# Substitutions in a nanobody against a VOC family protein

The target was a VOC family protein from a Chloroflexota bacterium, and the sequence used may represent one domain of it. The site consisted of a helix with a neighboring loop and strands. The binder was a 119-residue nanobody (VHH), numbered sequentially rather than by an antibody scheme.

Target sequence: MVLQLAKAGMDVAIVVTDAERMVGFYRDTLGLTFQRSRQTGPGGTMHLLECGDSLLKLLDPPEPPPHRHARGGTRAQTGLRYLTIHVHNIDELVARCEAAGCHFPVPLRDSTGEGRYCQIEDPEGNVVQLQQLD

Starting nanobody: EVQLVESGGGVVQPGGSLRLSCAASGSISNIIMAAWYRQAPGKQRELVALILGSGSTDSADSVKGRFTISRVNAKDTVYLQMNSLRPEDTALYYCYMLYRRGSGYEKYWGQGTLVTVSS

The two are predicted to dock like this:
Amino acid sequence: MVLQLAKAGMDVAIVVTDAERMVGFYRDTLGLTFQRSRQTGPGGTMHLLECGDSLLKLLDPPEPPPHRHARGGTRAQTGLRYLTIHVHNIDELVARCEAAGCHFPVPLRDSTGEGRYCQIEDPEGNVVQLQQLD
Amino acid sequence: EVQLVESGGGVVQPGGSLRLSCAASGSISNIIMAAWYRQAPGKQRELVALILGSGSTDSADSVKGRFTISRVNAKDTVYLQMNSLRPEDTALYYCYMLYRRGSGYEKYWGQGTLVTVSS
Repeated sequence: MVLQLAKAGMDVAIVVTDAERMVGFYRDTLGLTFQRSRQTGPGGTMHLLECGDSLLKLLDPPEPPPHRHARGGTRAQTGLRYLTIHVHNIDELVARCEAAGCHFPVPLRDSTGEGRYCQIEDPEGNVVQLQQLD
Repeated sequence: EVQLVESGGGVVQPGGSLRLSCAASGSISNIIMAAWYRQAPGKQRELVALILGSGSTDSADSVKGRFTISRVNAKDTVYLQMNSLRPEDTALYYCYMLYRRGSGYEKYWGQGTLVTVSS
């Protein structure tokens, strides 16, 4: 059996506690295109941002979950720990993230054969890897 | 090591204008970013405006349409033109530059120049 994609991207959801701040980070600091907000069935709000053919979904539920994820990436807990966004303008993104005061769990590095990359935290401690092959 | 020296601060009435300068001791042609930050008494330092190596600029919402960042590479200098000044713009203004160095980058700060907006 072979997976037959209907689109060339994967959508990812992040449950948030401060939707305004989280939308602002992904839209204004990282430059993702804000698509729209919509209501969810249980009465929450989902904010949709485009990353190429993928959607980043910021879910603001009607009641906050009782637990927050552990910060610290791959060493803190199991599960999905980071996303990678492949970009052409990593120096600009590093500058914008630096100007916004982001924490860099991994500073910008050159990696032979894999280009340059860094890891940043969004306002709620989720890790995003930025990577540039060229 | 690069040294940054700010100038152009002072006392001005509301509605007035000032132009801040940040002179670098080294070339700015290769910076990743230059920026102006400010810190008012009792507040945290905040970004005011930035200019990228590409020449693209951005500014805080509180100063959009009033403040313009620019650079003149031949003078190794970055400027902040501040128009329509308000009392809430009163702060110590810092120049910041981010340079590419090896596998990472280097950060340089000026000592600050005071802007006071009062009647």

The target's helix presented acidic D91, E92 and E98, basic R96, and nonpolar V94, A95 and A99. L108 lay in the loop, and D110 and R116 in the strands. All structures and changes in binding were predicted by computation, and none was confirmed experimentally.

## S56T

S56T was predicted to have no appreciable effect on binding. Neither serine nor threonine at this CDR2 position made steady contact with the target. A hydrogen bond from binder framework residue Y37 to the backbone of target A99 disappeared without evident cost. The substitution was not kept.

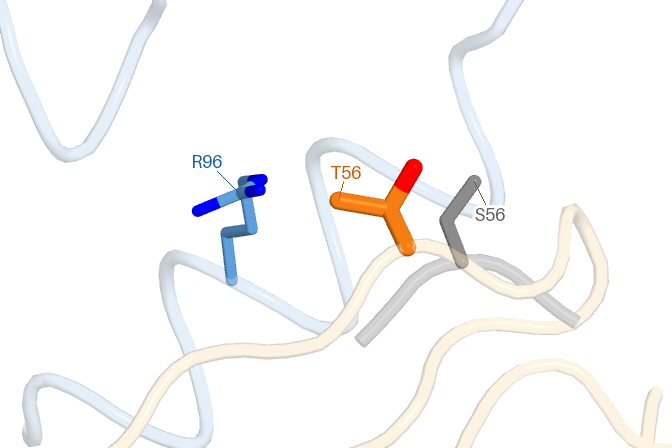
S56T near target R96, with the old side chain in gray, the new one in orange and target residues in blue. Throughout, dashed lines are the polar contacts of just the one model drawn; the text goes by what most predictions agree on, which may be fewer bonds.

## L52F and S56T

With L52F and S56T, both in CDR2, the binder likely ranked below the starting design in predicted binding. L52 had packed against target E92, and the variant could not be placed with confidence. Since S56T alone had been neutral, the larger, rigid phenylalanine was the more probable cause.

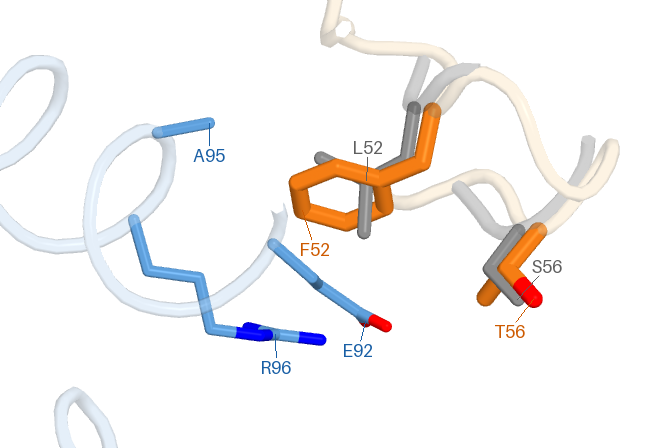
L52F and S56T with target E92, A95 and R96.

## D58F

On this prediction, D58F would weaken binding. D58 in CDR2 had formed a salt bridge with target R96, which an uncharged ring cannot do. That loss may explain the result, although the variant's binding mode was uncertain.

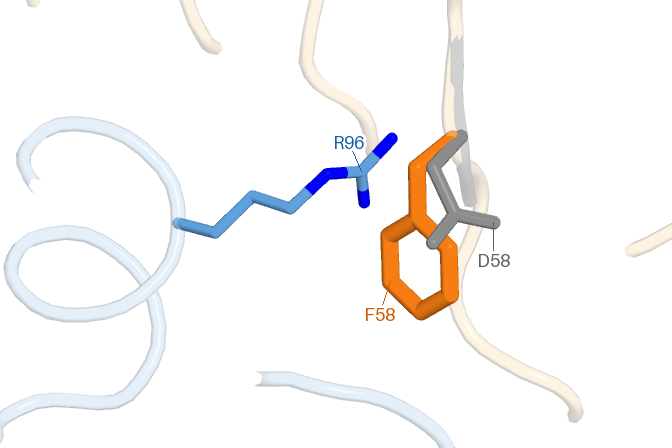
D58F, laid onto the earlier design's pose, beside target R96.

## M33R and S103I

Together, M33R and S103I greatly hurt predicted binding. M33 in CDR1 had rested on target A95, while S103 in CDR3 had only grazed target L108, R109 and D110. No reliable complex emerged. A charge over nonpolar alanine and added bulk beside the strand were both plausible liabilities.

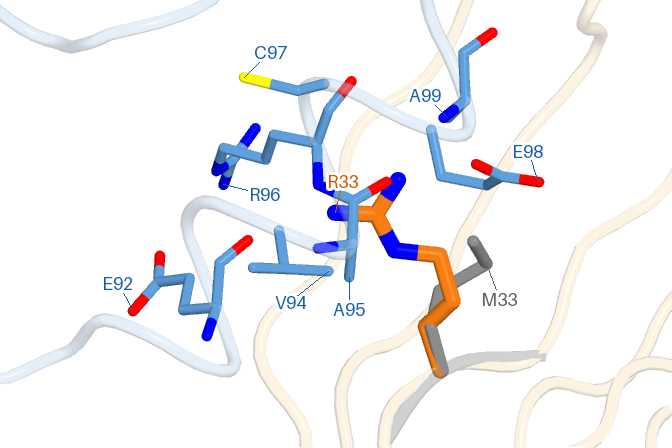
M33R, laid onto the earlier design's pose, with target E92 and V94 through A99.

## Y105F

Y105F, when placed in the starting design, shifted predicted binding unfavorably. Y105 in CDR3 had packed on target V94 and L108. Phenylalanine preserves the ring and removes only the hydroxyl, yet the variant had no dependable pose. The original contacts did not explain this result.

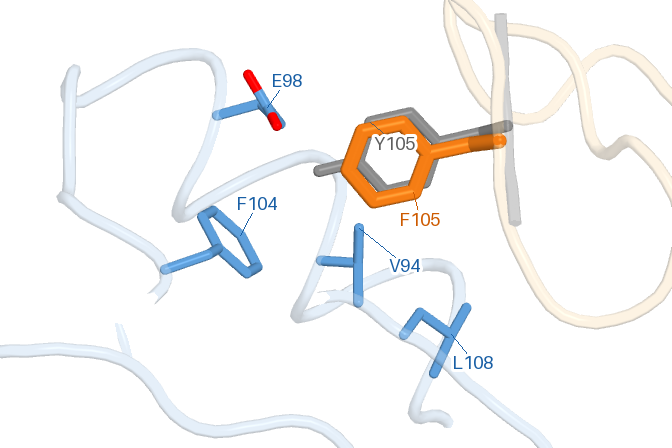
Y105F with target V94, E98, F104 and L108.

## R100S and S103T

The CDR3 pair R100S and S103T was unfavorable in the model. R100 had formed a salt bridge with target D110 while lying near the like charge of target R116. Serine removed both attraction and repulsion, and threonine added a branch where S103 lightly met the target. The pose was unresolved, and the two effects could not be separated.

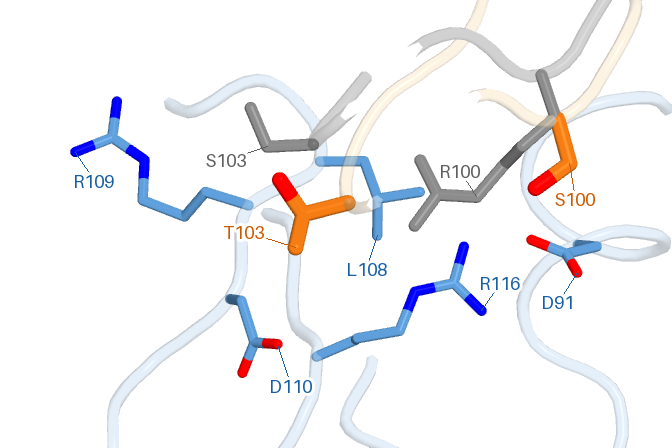
R100S and S103T with target D91, L108, R109, D110 and R116.

## D58L and G102N

With D58L and G102N, the binder was expected to rank below the starting design. Leucine, like phenylalanine, could not reproduce the salt bridge from D58 to target R96. G102 in CDR3 had no steady contact, but replacing glycine can restrict a loop's shape. Either could have contributed, and the binding mode remained uncertain.

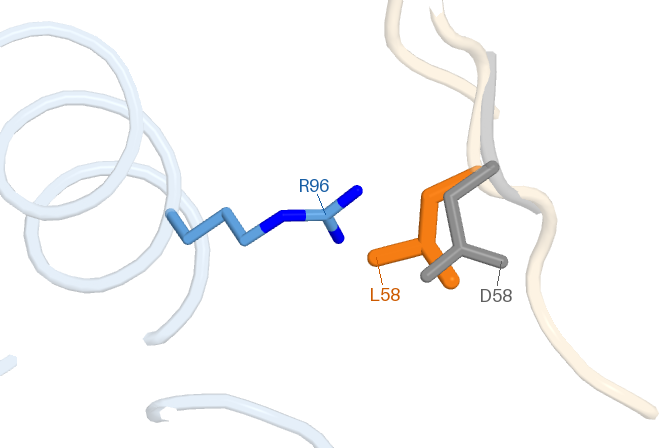
D58L, laid onto the earlier design's pose, beside target R96.

## L98D and Y105G

On this prediction, L98D with Y105G would make binding weaker. Binder L98 had covered target A95, and Y105 had covered target V94 and L108. The variant had no trustworthy pose. Placing a carboxylate near an acidic helix and deleting a large side chain probably both disturbed this nonpolar CDR3 contact.

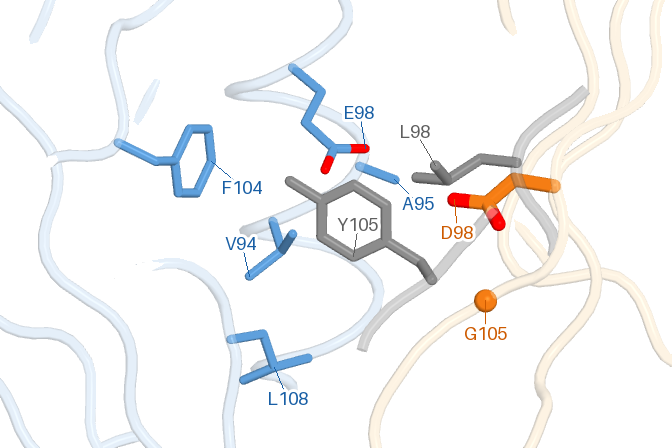
L98D and Y105G with target V94, A95, E98, F104 and L108.

## S103L

The S103L change hurt predicted binding. Serine had made only glancing contact with target L108, R109 and D110, and the leucine variant could not be positioned reliably. This single substitution suggested that a larger, nonpolar residue suited this charged edge poorly, consistent with the earlier pairs containing isoleucine or threonine.

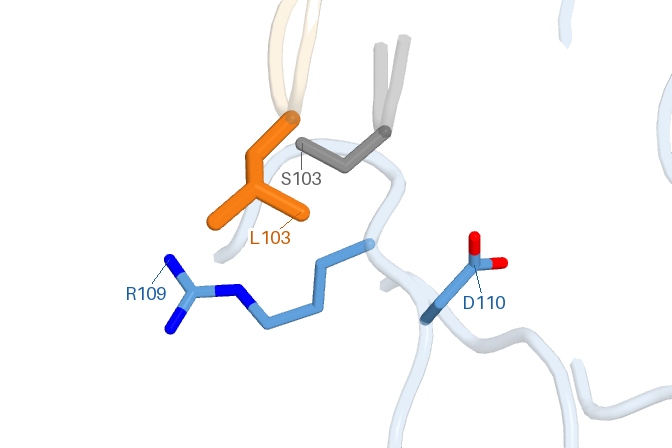
S103L beside target R109 and D110.

## S56T and K107R

S56T and K107R, when placed in the starting design, shifted predicted binding favorably. In CDR3, R107 retained the salt bridge that K107 had made with target E98, though not its packing, while T56 brushed target R96. Binder L52 gained packing on R96, binder S54 hydrogen bonded to target E92, and the Y37 bond was lost.

Because S56T alone had been neutral, the gain probably depended on arginine, whose broad guanidinium group pairs well with carboxylates. Both substitutions were carried forward as the best design so far.

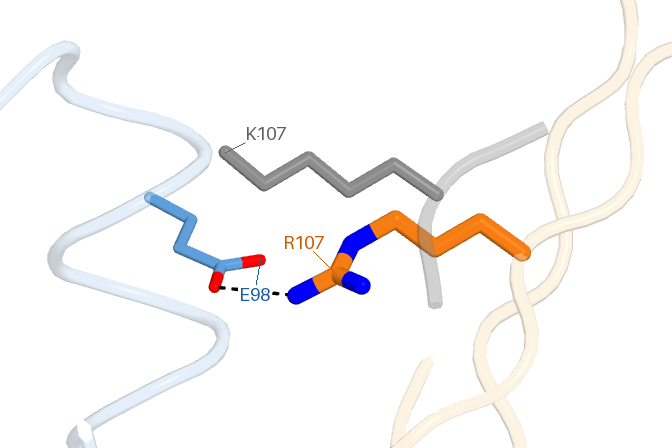
K107R beside target E98.

## S54Y and L98V

S54Y with L98V was predicted to be strongly unfavorable. S54 in CDR2 had hydrogen bonded to target E92 through both side chain and backbone, and binder L98 had packed on target A95. No convincing pose was obtained. Tyrosine may have been too bulky or valine too short, but neither was tested alone.

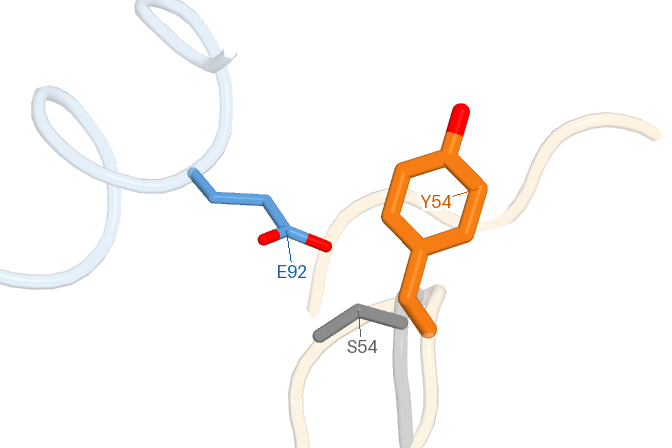
S54Y, laid onto the earlier design's pose, beside target E92.

## L98M and Y99V

With L98M and Y99V, the binder likely ranked above the best design so far in predicted binding. Binder M98 packed on target A95 as leucine had, and neither Y99 nor V99 made steady target contact. Flexible methionine may have fitted the helix better, or valine may have altered CDR3 indirectly, but the contacts did not settle this. Both were retained.

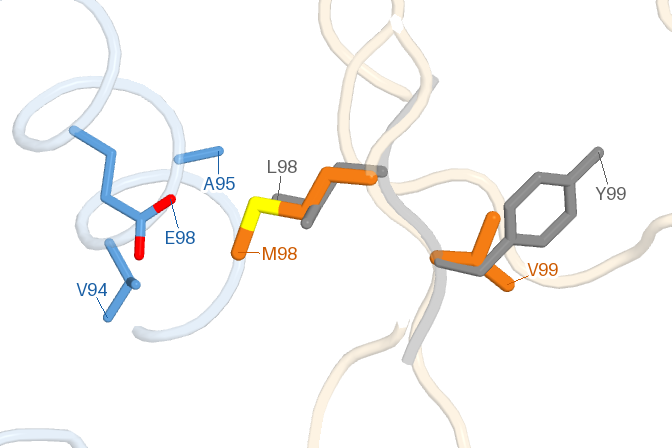
L98M and Y99V with target V94, A95 and E98.

## Y105L

On this prediction, Y105L would strengthen binding. By this stage, Y105 packed on target D91, V94 and L108 and hydrogen bonded to D91. Leucine gave up that bond but kept the packing. Binder Y96 formed a hydrogen bond to target E98, and binder S103 bonded to target D110 and, through a backbone interaction, R116. The backbone bond between binder S54 and target E92 was lost.

Leucine may have let CDR3 settle more closely than an aromatic ring allowed. It was carried forward.

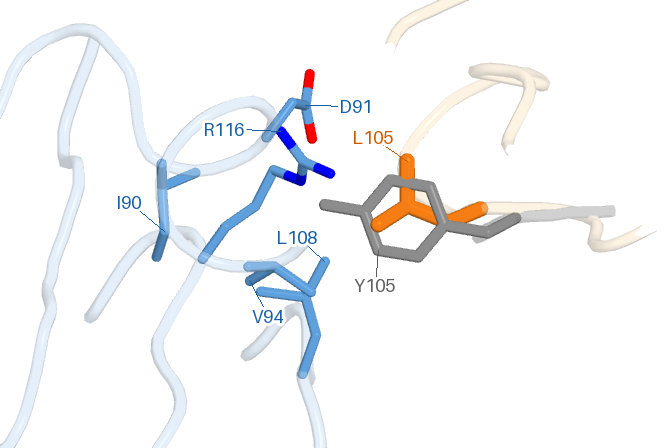
Y105L with target I90, D91, V94, L108 and R116.

## L105V

The L105V change hurt predicted binding. Valine lost the packing on target D91 and V94 and scarcely reached L108. Binder M98 gained contact with V94, apparently without compensating. Valine seemed too short for this patch, so leucine stayed.

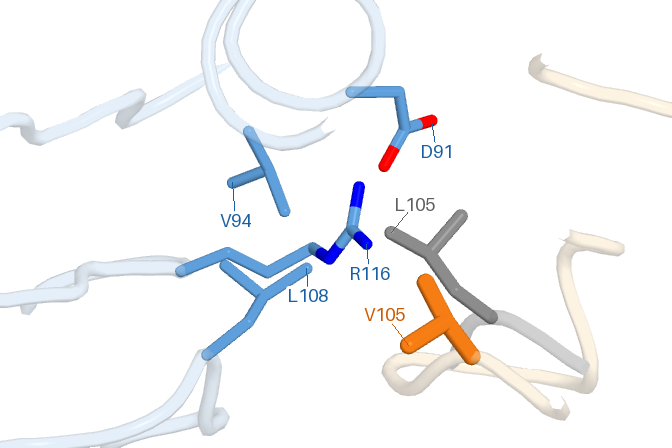
L105V with target D91, V94, L108 and R116.

## S54D

S54D, when placed in the best design so far, left predicted binding about where it was. S54 no longer made steady target contact, and neither did aspartate, which may explain why a negative charge was tolerated near target E92. Binder L52 lost its packing on E92. The substitution was not adopted.

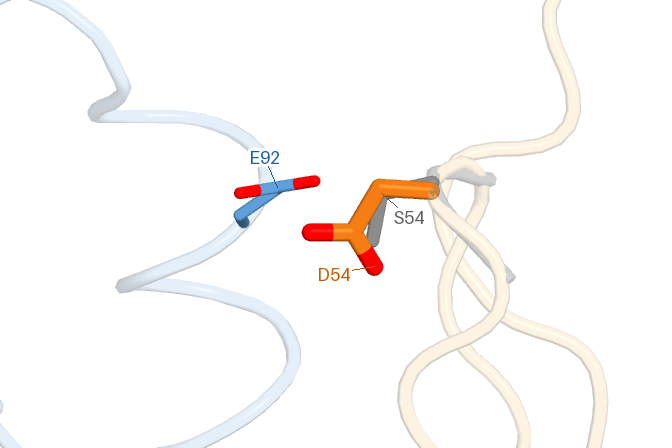
S54D near target E92.

## I32K and Y96H

I32K with Y96H was strongly unfavorable in the model. K32 in CDR1 packed on target D91 as isoleucine had, but formed no salt bridge. The shorter H96 in CDR3 lost the tyrosine's hydrogen bond to target E98.

Binder G53 and S54 gained backbone bonds to target E92, but the L52 packing on R96, the S103 bond to D110 and the R107 packing on E98 all disappeared. Weaker engagement of E98 was a plausible cause, although neither substitution was isolated.

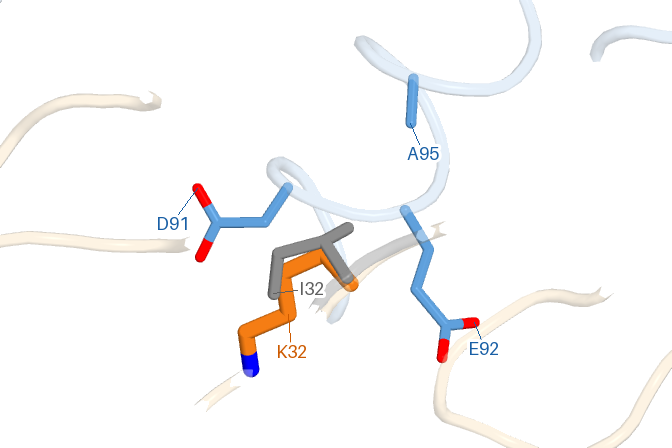
I32K with target D91, E92 and A95.

## I32V and R100S

With I32V and R100S, the binder was expected to rank below the best design so far. V32 still packed on target D91 and also reached E92. R100, which now formed a salt bridge with D91 and packed on target R116, gave way to a serine that only hydrogen bonded to D91. Both variants containing R100S thus fared worse, suggesting that arginine's contacts outweighed its repulsion from R116, though it was never replaced alone.

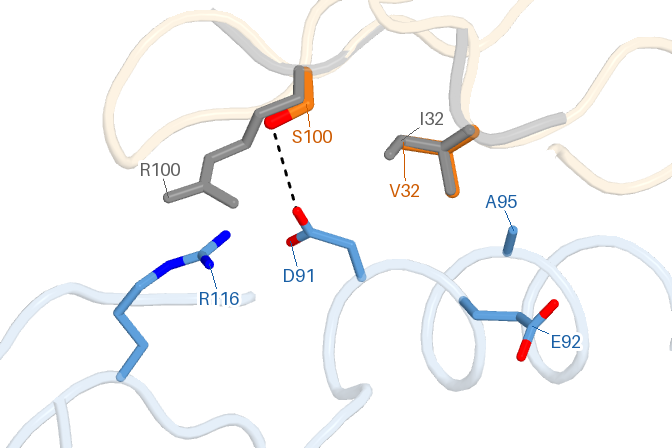
I32V and R100S with target D91, E92, A95 and R116.

## T57I

On this prediction, T57I would make little difference to binding. Neither residue at this CDR2 position steadily touched the target. Contacts appeared from binder I32 and S54 to target E92, along with a salt bridge from binder D58 to target R96, but brought no clear gain. The substitution was not kept.

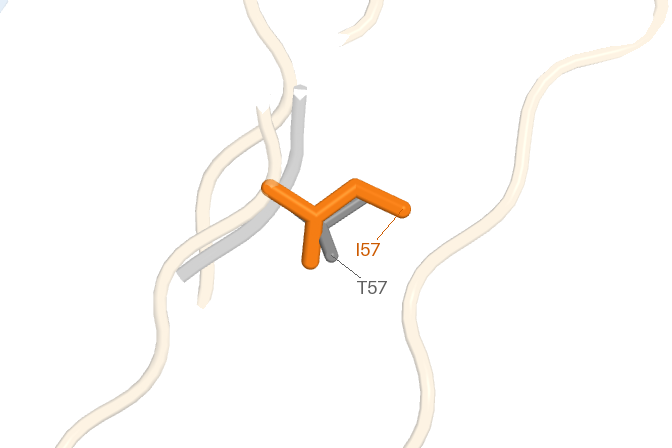
T57I, with no target residue close enough to be drawn.

## Resulting design

The best design overall carried S56T, L98M, Y99V, Y105L and K107R. It was predicted to bind far better than the starting nanobody, and its interface was modelled with confidence.

Final sequence: EVQLVESGGGVVQPGGSLRLSCAASGSISNIIMAAWYRQAPGKQRELVALILGSGTTDSADSVKGRFTISRVNAKDTVYLQMNSLRPEDTALYYCYMMVRRGSGLERYWGQGTLVTVSS

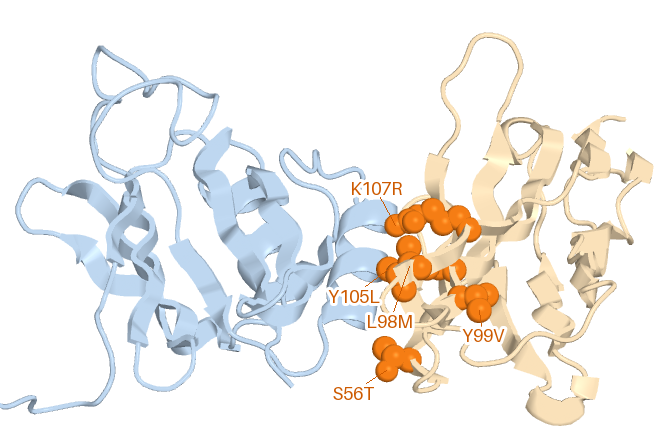
The final complex, with the target in pale blue, the binder in pale orange and the side chains that differ from the start as orange spheres.

## What the predictions favor at this site

The predictions favored nonpolar coverage of the target's helix. Binder M33 and L47 covered A99, M33 and M98 covered A95, I32 rested on D91, and L52 lay across E92 and R96. At binder position 105, leucine spanned target D91, V94 and L108 and was preferred to tyrosine and the shorter valine.

Polar contacts bordered this packing. Target E98 was engaged by a salt bridge from R107 and a hydrogen bond from Y96, while target D91 paired with R100. A small polar serine at binder position 103 suited target D110 and R116. Aspartate was preferred to phenylalanine at binder position 58, although its salt bridge to R96 was absent from the final model.

The predictions argued against bulky nonpolar residues at binder positions 58 and 103 and phenylalanine at 52 or 105. On the weaker evidence of paired substitutions, they also disfavored charges over target A95 and shorter side chains at binder positions 96 and 100. Single substitutions at binder positions 54, 56 and 57, made where no steady contact existed, had little predicted effect.